A nanobody against a RES family NAD+ phosphorylase

The target is a RES family NAD+ phosphorylase from Paracoccaceae, or possibly one domain of that protein. The site lies on a group of β-strands and their adjoining loops, and the binder is a nanobody of 115 residues.

Target sequence: MPAVEAVADLRIWRILRASDLPRLMDGAHHPEGRFHHDGQPAFYCSPSPQAAGHAVAPYLRPGDGPRLLVPLRLTVAGLCDLRDPATLARLGLAGDETAVPWRPQRAAGLPATTWRASDAVRASGAPGMIYTARSAPDRWHLVLFAWNAGPGSAALAPAGPPRPFIAPG

Starting nanobody: EVQLVESGGGLVQAGESLRLSCAASGSISSFVEVGWYRQPPGKQREGVAAIYSSGKIFYAESVKGRFAISKANAKNTVYLQMNSLRPEDTAVYYCKVARDLRVYWGQGTQVTVSS

Residues are numbered sequentially along each chain, without an antibody numbering scheme. On one side of the site, the target's Val7 and Ala77 offer a small nonpolar surface near Glu5. Asp9, Arg73 and Thr75 form a more polar region, and a loop running from Asn148 through Pro151 and Gly152 leads into a strand at Ala155.

The starting nanobody meets this loop and the polar region mainly through CDR2. Its Tyr52 and framework Tyr37 form hydrogen bonds to the loop's backbone, while CDR1 and CDR3 reach the area around target Val7. All structures and effects on binding described here come from computation, and none has been measured. Each design is compared with the template, meaning the best design up to that point.

1. Y59R, in CDR2, is predicted to be severely damaging. The binder's Tyr59 only grazes target Pro151, yet with arginine in its place the nanobody has no reliable position on the target. So slight a contact does not explain the loss, although the tyrosine may help support the nanobody's own structure. The starting design remains the template.

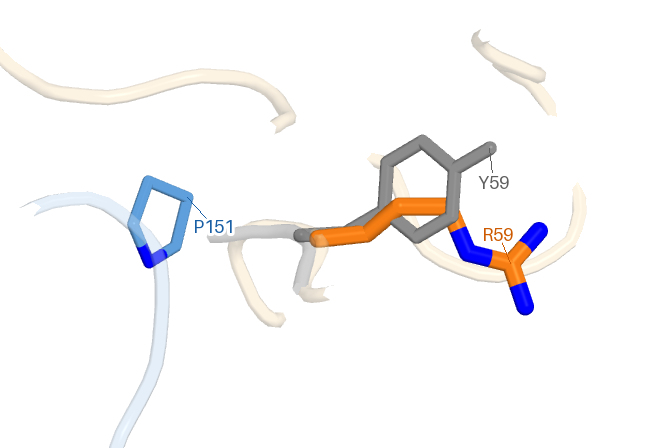
The Y59R substitution beside target Pro151, with the old side chain in gray, the new one in orange and the target in blue. The close-ups each come from a single predicted structure, whose polar contacts are dashed; a bond that most other predictions lack is treated as absent in the text.

2. The CDR3 substitution V103I is predicted to be advantageous. Val103 rests against target Glu5, whereas isoleucine reaches target Val7 and Ala77; elsewhere, binder Val32 loses its contact with target Asp9. Isoleucine keeps the branched shape of valine and adds a carbon, which probably lets it cover the nonpolar patch more fully. This design becomes the template.

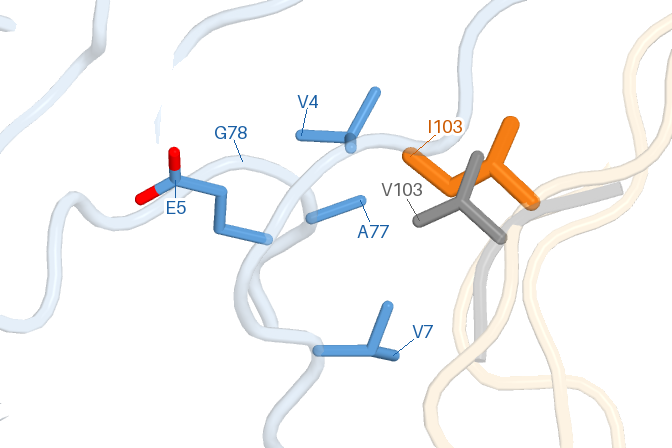
V103I among target Val4, Glu5, Val7, Ala77 and Gly78.

3. For F58N, the predicted effect is strongly damaging. The ring of binder Phe58 lies against target Asn148, Gly150, Pro151 and Ala155, and the asparagine variant gives no dependable model of the complex. Glycine and proline present surfaces well suited to an aromatic ring, which a small polar amide is unlikely to replace. Phe58 is kept.

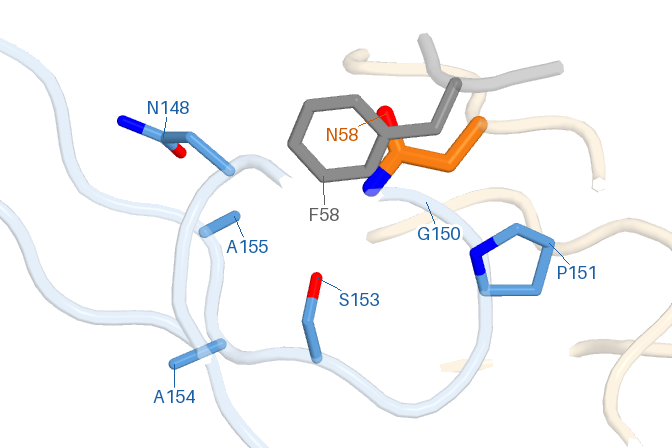
F58N at the target segment that includes Asn148, Gly150, Pro151 and Ala155.

4. S53R is predicted to be highly damaging. In the template, Ser53 of CDR2 forms hydrogen bonds with target Asp9 and Arg73; with arginine, the binding arrangement becomes uncertain. Arginine could in principle pair with Asp9, but it probably brings too much bulk, as well as a positive charge close to Arg73. The template is unchanged.

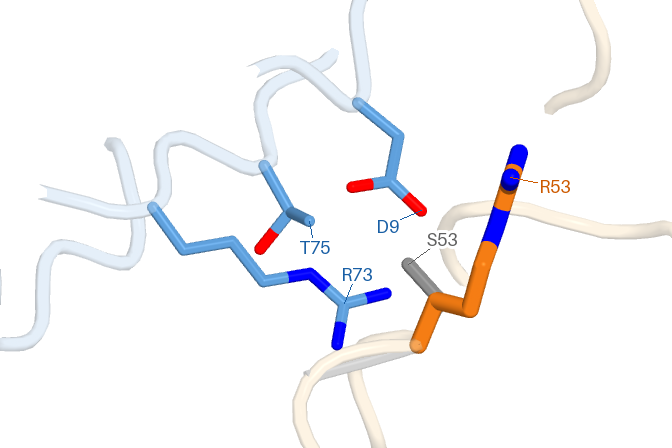
S53R laid onto the template's pose, with target Asp9, Arg73 and Thr75.

5. With K56L, also in CDR2, the prediction is advantageous. Both lysine and leucine lie against target Ala155 and Ala157, so the gain involves no new partner. A plausible reading is that leucine covers these alanines without holding a charge beside a nonpolar surface. Leu56 joins Ile103 in the template.

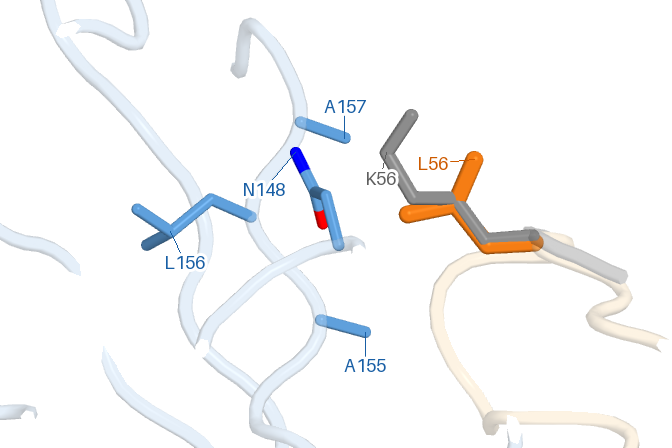
K56L next to target Asn148, Ala155, Leu156 and Ala157.

6. L101I is predicted to be tolerated, leaving the design about where it was. Either side chain at this CDR3 position only brushes target Glu5 and Val7, so exchanging one isomer for the other presumably alters little at the interface. The template retains Leu101.

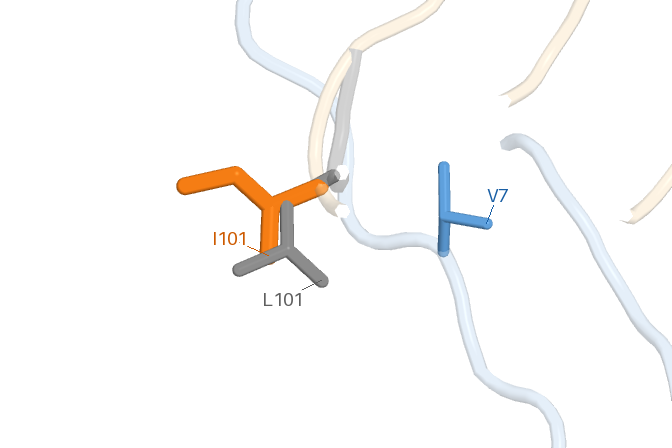
L101I near target Val7.

7. The substitution I103N is predicted to be severely damaging. Ile103 contacts target Glu5, Val7 and Ala77 in the current template, and the variant cannot be placed with any assurance. Asparagine is not much smaller than isoleucine but is far more polar, which suggests that nonpolar character matters at this patch. Isoleucine stays.

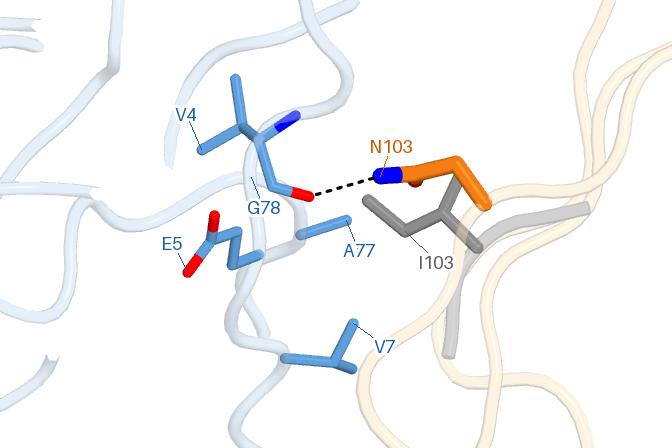
I103N with target Val4, Glu5, Val7, Ala77 and Gly78.

8. A damaging effect is predicted for S53L. Leucine still touches target Arg73, but it cannot make the hydrogen bonds that serine forms with Asp9 and Arg73. Nonpolar contact appears to be a poor exchange for a hydroxyl group beside these charged residues, and the substitution is not carried forward.

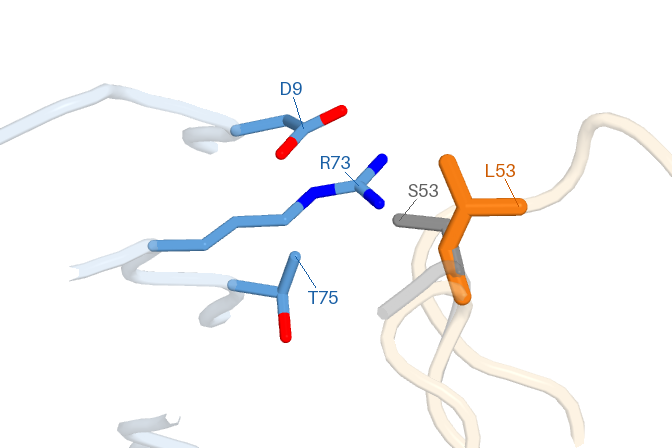
S53L facing target Asp9, Arg73 and Thr75.

9. Together, L56Q+R99K are predicted to be advantageous. Leu56 lies against target Ala155 and Ala157; glutamine keeps the Ala155 contact, gives up Ala157, and forms hydrogen bonds to target Asn148 and the backbone of Leu156. Neither arginine nor lysine at binder position 99 engages the target consistently. The new hydrogen bonds are a plausible source of the gain, but neither substitution is tested alone, so the credit cannot be assigned. Both enter the template.

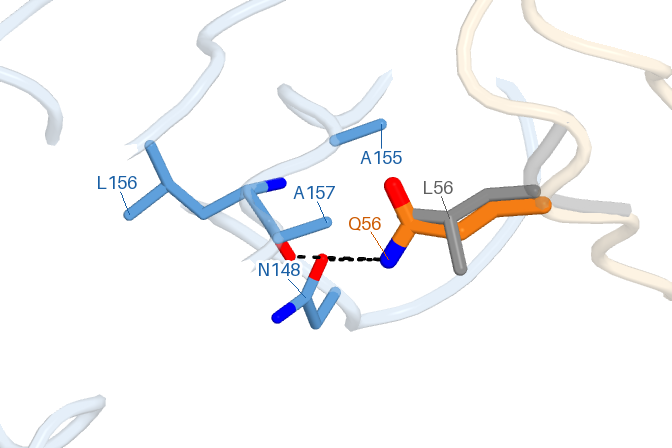
L56Q beside target Asn148, Ala155, Leu156 and Ala157.

10. Q56F is predicted to be very damaging. Phenylalanine spreads across target Asn148, Ala155, Leu156 and Ala157, but the hydrogen bonds of glutamine are gone. Since leucine improves on lysine here, nonpolar character alone is unlikely to be the fault. More probably, the ring both sacrifices the polar pairing and fits less easily than a slimmer side chain. Gln56 is retained.

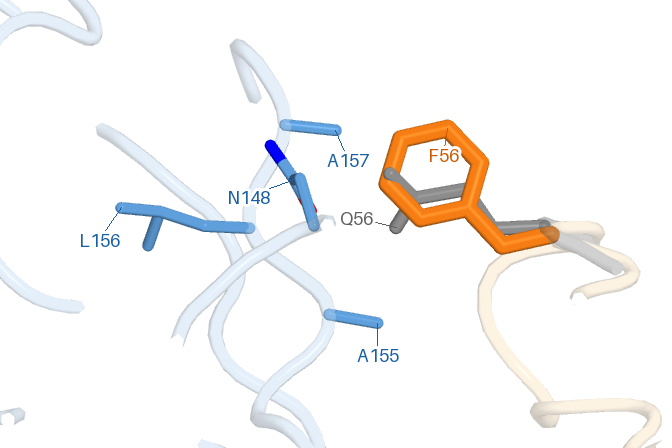
Q56F beside target Asn148, Ala155, Leu156 and Ala157.

11. The pair V32E+L101P is predicted to be severely damaging. In the template, Val32 of CDR1 sits against target Val7 and Thr75, while Leu101 is at the fringe of the interface. The variant has no well-defined bound arrangement. Glutamate may bury a charge near target Asp9, and proline may distort CDR3, but their effects cannot be separated. Neither is adopted.

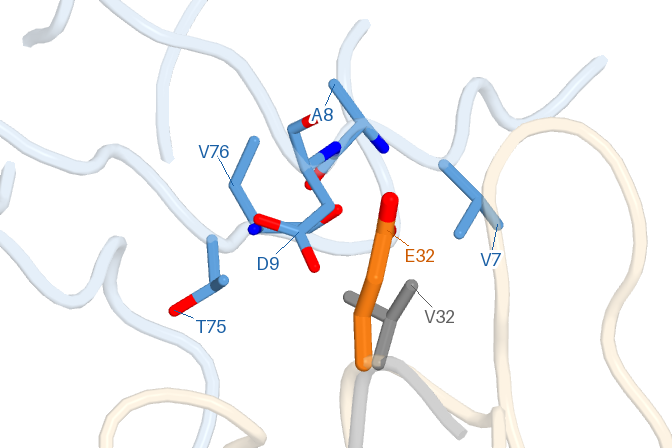
V32E superimposed on the template's pose, with target Val7, Ala8, Asp9, Thr75 and Val76.

12. For A98V+R102Y, both in CDR3, the prediction is strongly damaging. Val98 keeps alanine's contact with target Val7 and adds Ala77, while Tyr102 lacks even the faint contact that arginine has with Val7. Elsewhere, binder Val32 parts from Val7, and the hydrogen bonds from binder Tyr52 to the target Gly152 backbone and from binder Ser53 to target Asp9 are lost. One or both substitutions may shift the seating of the whole nanobody. The template stands.

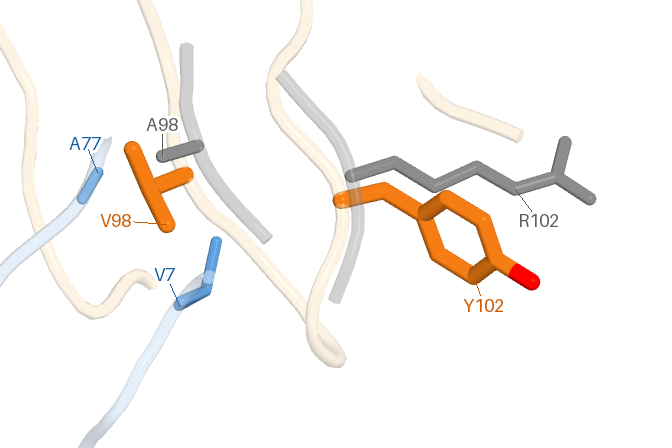
A98V+R102Y with target Val7 and Ala77.

13. S53D+I103G is predicted to be highly damaging. No trustworthy complex emerges once Ser53, the partner of target Asp9 and Arg73, and Ile103, which covers target Glu5, Val7 and Ala77, are both replaced. Aspartate may be repelled by Asp9, and glycine has no side chain to offer the nonpolar patch. Either could account for the result, and neither is kept.

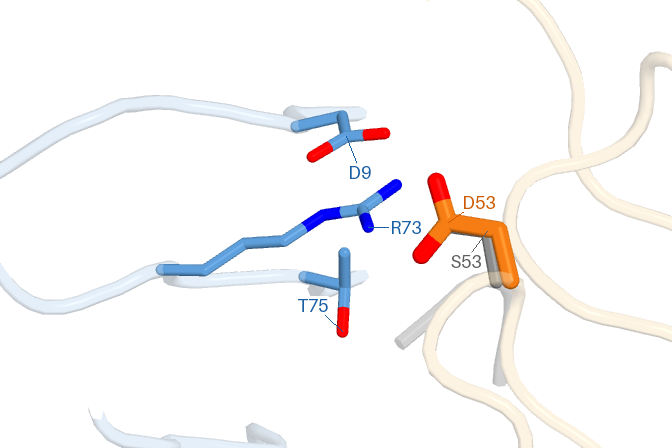
S53D overlaid on the template's pose, with target Asp9, Arg73 and Thr75.

14. A severely damaging outcome is predicted for A50M+I103N. Methionine touches target Pro151 as alanine does, while Asn103 trades the packing of isoleucine for a hydrogen bond to the backbone of target Glu5. Binder Glu33 gains contact with target Ala77, but binder Tyr37 loses its hydrogen bond to target Gly152, and binder Tyr52 leaves target Thr75. I103N is very damaging by itself in design 7 and may suffice here, so the effect of A50M remains unknown. The template is unchanged.

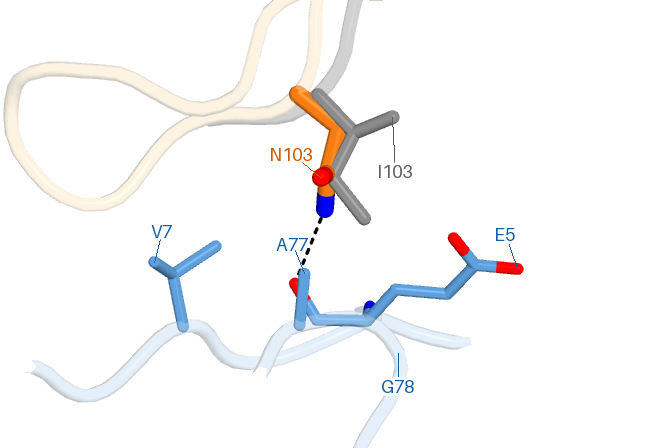
I103N near target Glu5, Val7, Ala77 and Gly78.

15. E33F, in CDR1, is predicted to be strongly damaging. Glu33 scarcely reaches target Ala77, whereas phenylalanine settles against it. However, binder Val32 exchanges target Thr75 for Asp9, and the binder's Tyr37 and Tyr52 both lose their hydrogen bonds to the backbone of target Gly152. The large ring seems to win its local contact by displacing the nanobody from the loop, and Glu33 is kept.

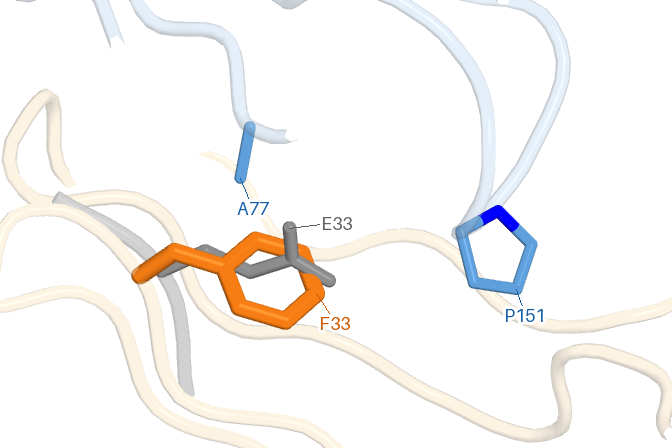
E33F with target Ala77 and Pro151.

The best design overall is design 9, which carries K56Q+R99K+V103I relative to the starting nanobody. It is predicted to be a large improvement on the start, and its interface is modelled with confidence.

Final nanobody: EVQLVESGGGLVQAGESLRLSCAASGSISSFVEVGWYRQPPGKQREGVAAIYSSGQIFYAESVKGRFAISKANAKNTVYLQMNSLRPEDTAVYYCKVAKDLRIYWGQGTQVTVSS

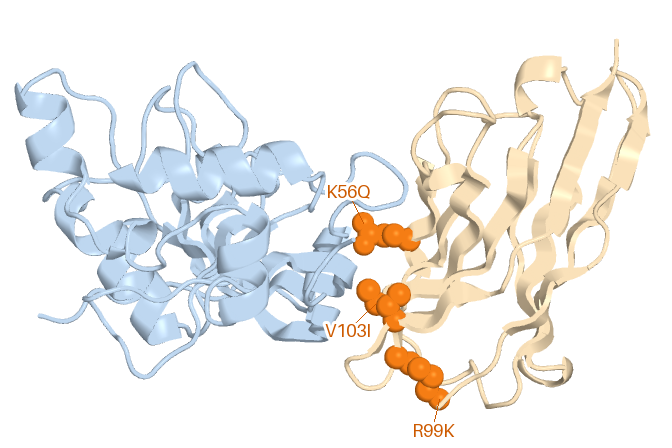
The whole final complex, with the target in pale blue, the binder in pale orange and the side chains of K56Q+R99K+V103I as orange spheres.

Against this target, the predictions favor a binder whose CDR2 follows the loop and its neighbouring strands closely. They favor an aromatic ring at binder position 58 over target Gly150 and Pro151, and a small hydroxyl side chain at 53 to pair with target Asp9 and Arg73. At 56 they point to glutamine, tested only alongside Lys99, whose amide reaches target Asn148 and the Leu156 backbone. In CDR3, position 103 is best served by a branched nonpolar residue long enough to cover target Val7 and Ala77. The binder's Tyr37 and Tyr52 are never substituted, but loss of their hydrogen bonds to the loop repeatedly accompanies poorer designs.

The predictions disfavor bulky replacements at 53, asparagine at 58 or 103, phenylalanine at 33 or 56, and arginine at 59. A larger side chain that adds local contact is generally a poor bargain in these models when it costs the hydrogen bonds already in place.